Q: The target is the acetolactate synthase small subunit.

Target sequence: METKQKTTVISALVENKPGVLHSVSNMFRRRGYNIESITVGHTEQKGITRMTIAVSGDERTLEQIEKQMNKLIDVVKVNTLEPETIVSRELALVKINVPDVKSRGDIINCVEVFRGRVVDVATESLMVEITGTSDKIDAFLNLMKTYGILEMARTGLTALARGVKSIRIDE

Starting binder: GLKELLKETVKIVKDLIDEAIDYIKKFIKNVKNIIKSNNDKEKLAKIIKYLIKTAILELKEKLKDIKFVILDFFKKVKKSQ

A: All structures and outcomes here come from computation rather than laboratory measurement.

Q: The first trial changes the binder from K to P at position 43. What happens?

A: Predicted binding is reduced, so the starting design remains the running best. The lysine, in helix 2, rests against target T146, which proline only grazes. Binder N30 and N38 also lose hydrogen bonds to the target, perhaps because proline's rigid backbone shifts the helices.

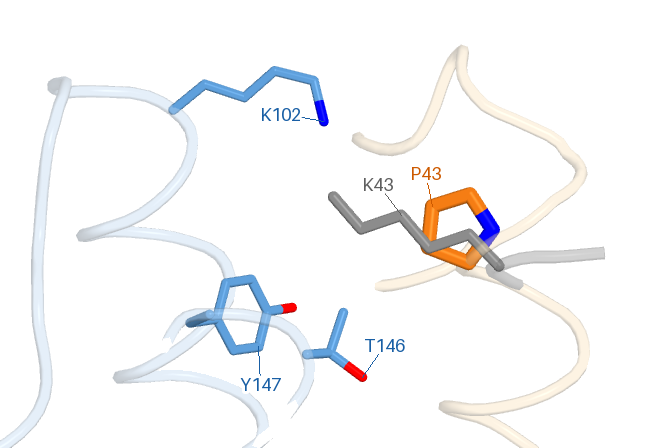
K to P at position 43, with the old side chain gray, the new one orange, and target K102, T146 and Y147 blue. Dashes in these pictures mark polar contacts in a single prediction; some don't hold up in repeat predictions, and the text doesn't count them.

Q: What about E to D at position 19?

A: Predicted binding is essentially unchanged, and E19 stays. Neither acid makes lasting contact with the target from this spot in helix 1.

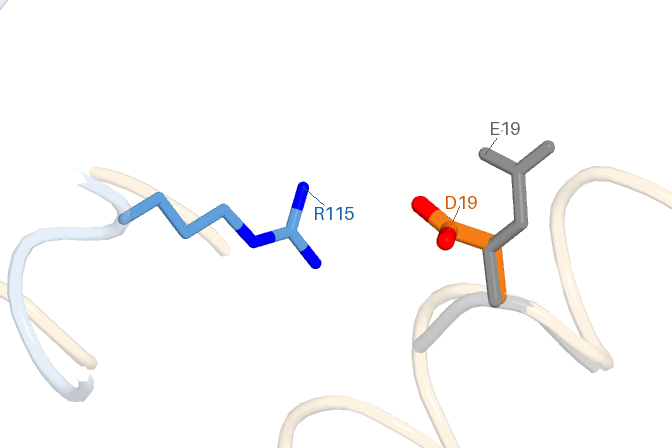
E to D at position 19, with target R115.

Q: And T to V at position 54?

A: The change is computed to be favorable and joins the running best. Threonine in helix 2 lies against target F114, while valine touches both F114 and K136. Replacing a hydroxyl with a methyl preserves the shape and probably suits the aromatic ring and the lysine's hydrocarbon stem.

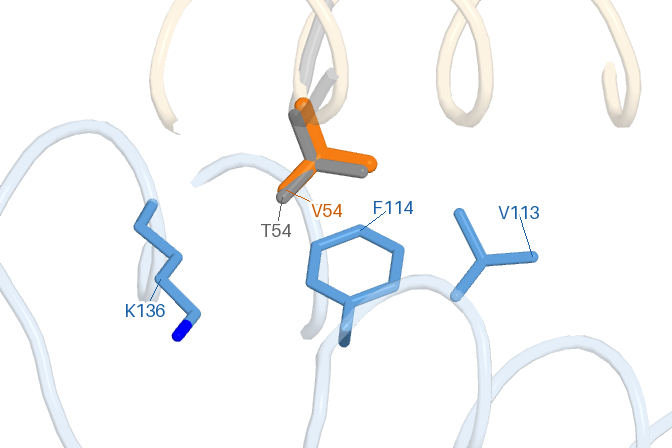
T to V at position 54, with target V113, F114 and K136.

Q: How does Y to Q at position 50 fare?

A: It underperforms in silico and is dropped. The tyrosine in helix 2 covers target A139, N142 and L143, whereas glutamine retains only L143. The broad ring seems better able to span this helical surface.

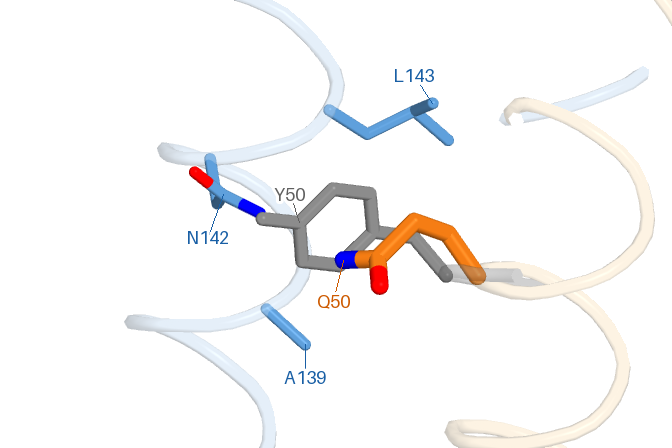
Y to Q at position 50, with target A139, N142 and L143.

Q: What does K to R at position 29 do?

A: It is computed to be neutral, so K29 remains. Lysine here in helix 1 has no consistent target partner, and arginine merely brushes target E112.

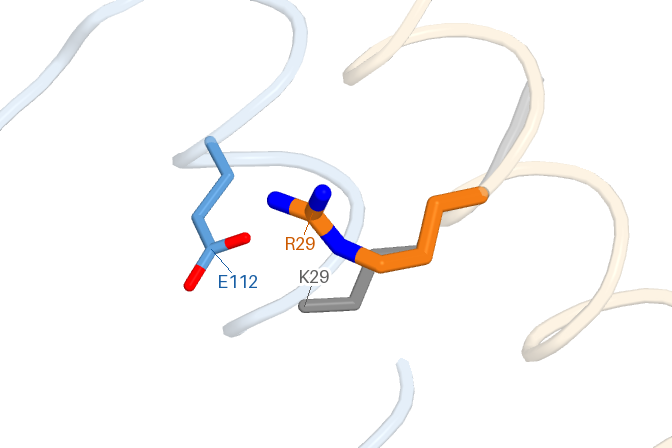
K to R at position 29, with target E112.

Q: What about combining N to V at position 30, I to L at position 34 and S to R at position 37?

A: Predicted binding is improved, and all three helix 1 changes carry forward. V30 gives up asparagine's hydrogen bond to target E112 but stays against N109 and V113. L34 adds target D106 to the existing N109 contact. Where serine hydrogen-bonds to target D106, R37 forms a salt bridge with it, lies along G105 and hydrogen-bonds to the K102 backbone. This trial cannot separate their contributions.

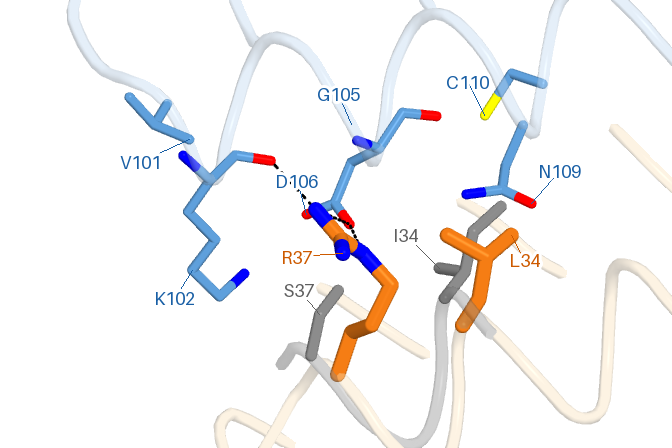
S to R at position 37 and I to L at position 34, with target K102, G105, D106 and N109.

Q: And K to L at position 43?

A: This outperforms the running best in silico and replaces it. The lysine now sits near target K102, another positive charge, while leucine lightly touches target K102 and T146. Relief of repulsion is a likelier explanation than added packing.

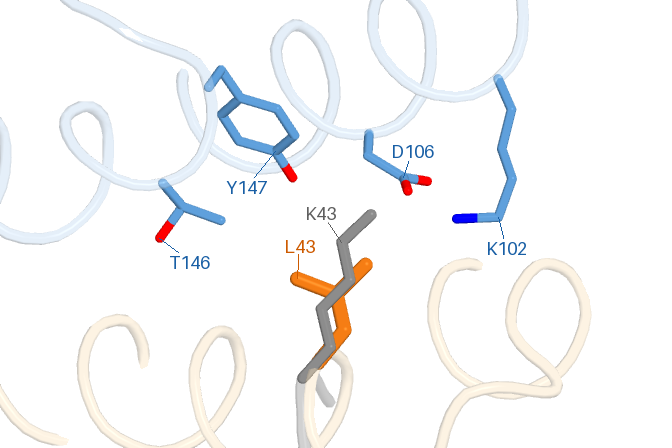
K to L at position 43, with target K102, D106, T146 and Y147.

Q: What comes of R to S at position 37, V to A at position 54 and E to D at position 61 together?

A: The set is computed to be unfavorable and is discarded. Serine replaces arginine's network with just a hydrogen bond to target D106. Alanine keeps target F114 but loses K136. Aspartate, in helix 2, preserves the salt bridge to target R89 but loses T133. Any of these shortenings could contribute.

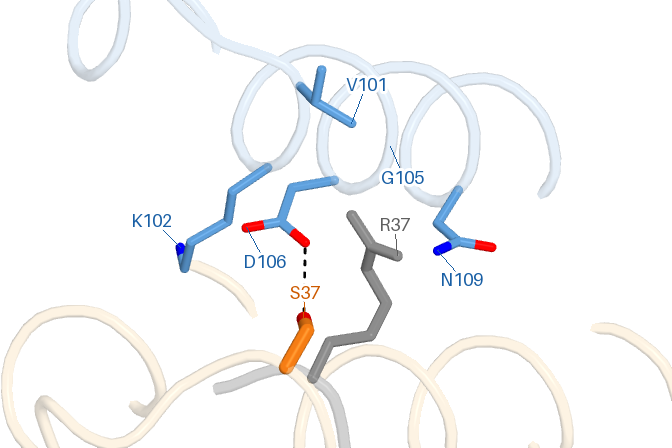
R to S at position 37, with target K102, G105 and D106.

Q: How about N to H at position 33, I to W at position 47 and V to Y at position 54?

A: Predicted binding is sharply reduced, and none is kept. H33 in helix 1 preserves a hydrogen bond to target N109. W47 in helix 2 extends from target L143 to D106 and Y147, and Y54 adds target V113 and a hydrogen bond to the F114 backbone. However, binder L34, R37 and L51 lose contact with target N109, G105 and C110, respectively. The large rings may be displacing their neighbors, though no single change can be blamed.

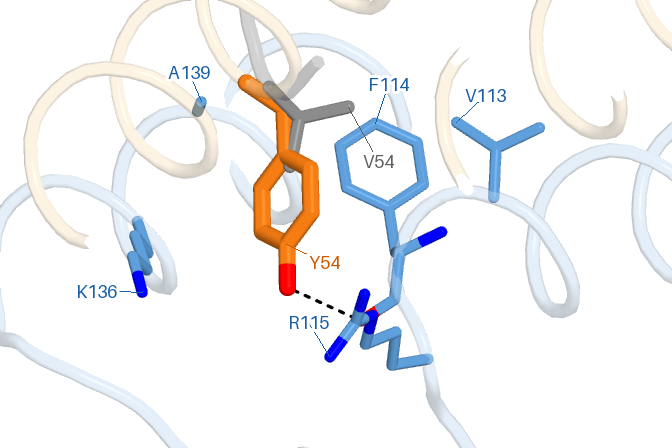
V to Y at position 54, with target V113, F114 and K136.

Q: What happens with K to L at position 46?

A: Predicted binding holds about level, and K46 stays. This helix 2 position trades a hydrogen bond to target T146 for nonpolar contact with the same residue, apparently an even exchange.

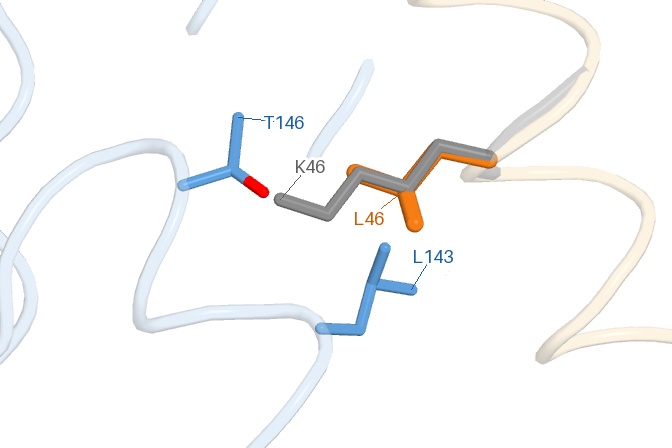
K to L at position 46, with target L143 and T146.

Q: And V to L at position 54?

A: It underperforms by a wide margin in silico, so valine remains. Leucine reaches target V113 as well as F114 and K136, but binder Y23 loses its hydrogen bond to the target V113 backbone. Binder Y50 also parts from target A139, and binder L51 from target C110. The site seems too tight for a longer side chain.

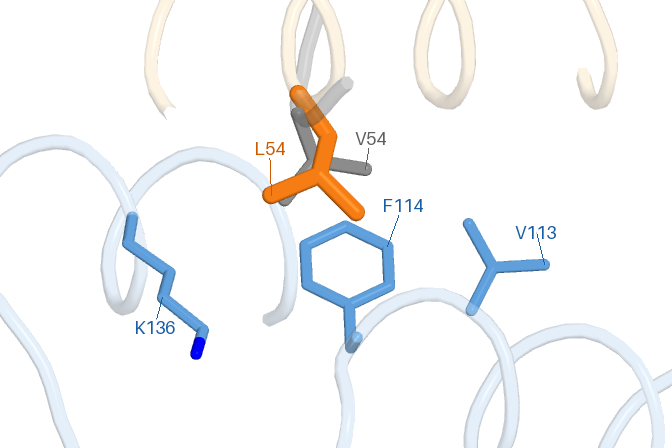
V to L at position 54, with target V113, F114 and K136.

Q: What does K to T at position 46 do?

A: It performs about equally in silico and is not adopted. Threonine only skims target L143 and T146, suggesting that the lysine's hydrogen bond to T146 is dispensable.

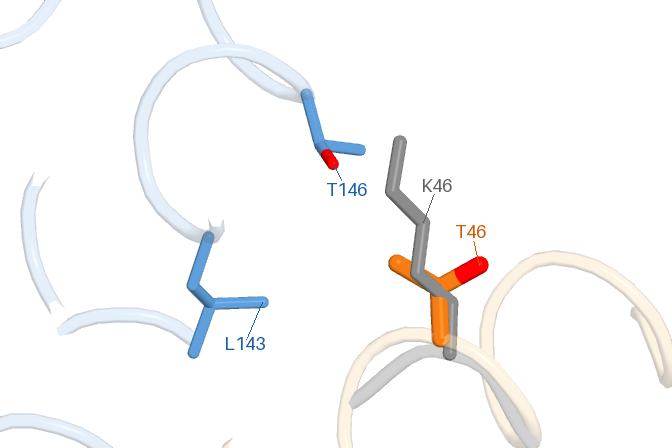
K to T at position 46, with target L143 and T146.

Q: How does E to D at position 61 fare alone?

A: Predicted binding is about the same, and E61 is retained. The shorter acid loses target T133 but still pairs with R89. This points to position 37, position 54 or both as the source of the loss when the three change together.

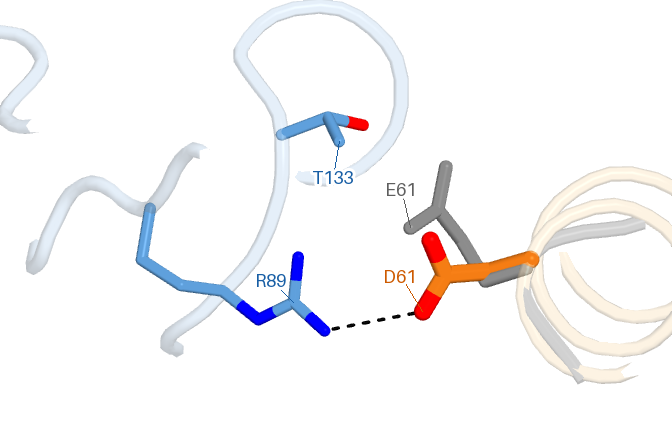
E to D at position 61, with target R89 and T133.

Q: What about L to I at position 34?

A: The reversal is computed to be neutral, so L34 stays. Isoleucine keeps target N109 but loses D106, and binder N33 loses its hydrogen bond to target N109. The earlier helix 1 gain therefore probably owes more to V30, R37 or both.

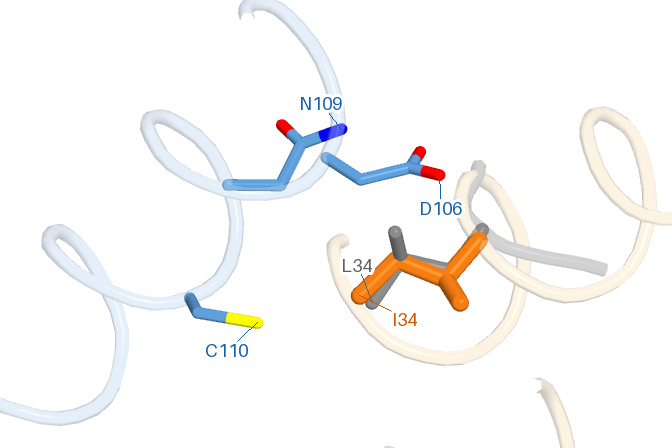
L to I at position 34, with target D106, N109 and C110.

Q: And L to K at position 57?

A: This is computed to be strongly unfavorable and is rejected. Like leucine, lysine in helix 2 lies against target D135 and K136, and it adds a salt bridge to D135 and a hydrogen bond to T133. Yet binder E61 loses its bridge to target R89, and binder K62 ends up near the like-charged target R115. Disturbing those charges may cost more than the new bonds return.

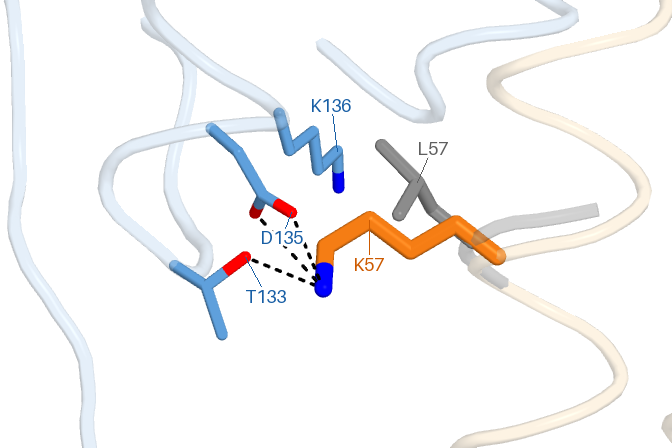
L to K at position 57, with target T133, D135 and K136.

Q: What follows from N to E at position 38?

A: Predicted binding barely moves, and N38 remains. In this binder loop, a hydrogen bond to target K102 becomes a salt bridge, but the glutamate also approaches the negative target D106. Attraction and repulsion plausibly cancel.

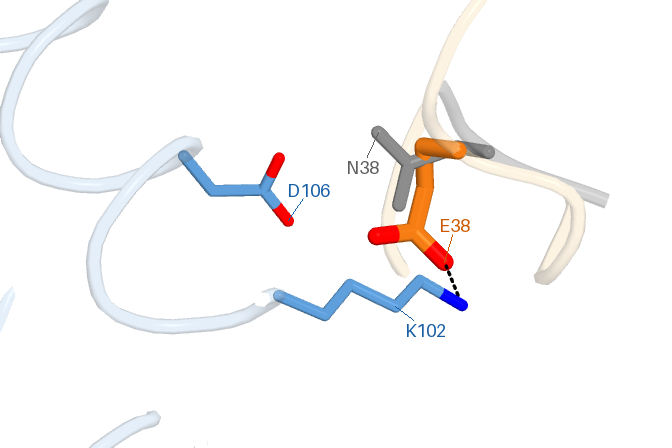
N to E at position 38, with target K102 and D106.

Q: How about K to R at position 46?

A: It roughly matches the running best in silico and is not kept. Arginine preserves the hydrogen bond to target T146 and adds another to the N142 backbone. The contacts do not explain why this brings no gain.

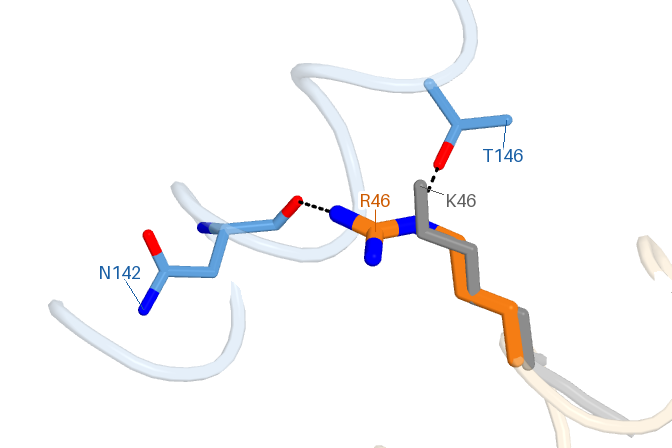
K to R at position 46, with target N142 and T146.

Q: Which design is best overall?

A: The one carrying V30, L34, R37, L43 and V54, whose predicted binding is greatly improved over the start, with a confidently modelled interface.

Its sequence: GLKELLKETVKIVKDLIDEAIDYIKKFIKVVKNLIKRNNDKELLAKIIKYLIKVAILELKEKLKDIKFVILDFFKKVKKSQ

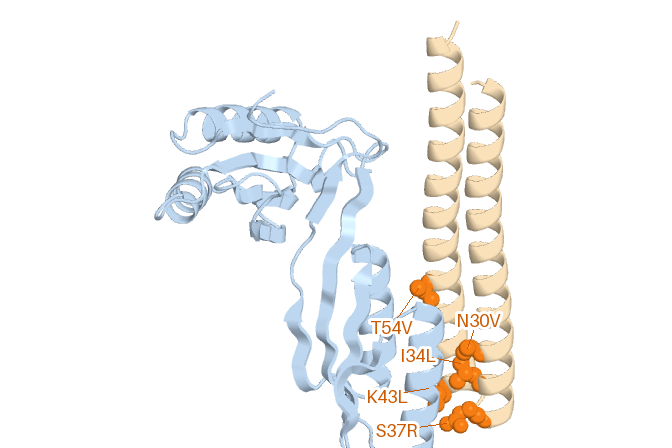
The whole final complex, with the target pale blue, the binder pale orange and the side chains that differ from the start as orange spheres.

Q: What does this target want from a binder?

A: The predictions favor a closely fitted nonpolar center, with binder Y23, F27, I47, Y50, L51 and V54 covering the patch around target V113, F114 and L143. Position 54 does best with compact valine, and position 50 prefers tyrosine to glutamine.

Along helix 1, they favor nonpolar V30 together with a long, positive R37 reaching target D106, with leucine or isoleucine at 34. Leucine suits binder positions 43 and 57. Binder acids at 58, 61 and 65 pair with target R115 and K136, R89, and R162, respectively, though only 61 is varied. Binder positions 19, 29, 38 and 46 tolerate the changes tried.

The predictions argue against proline at 43, lysine at 43 or 57, and extra bulk at 54. Added contacts appear to be a poor bargain when they unsettle the packing and charge pairs around them.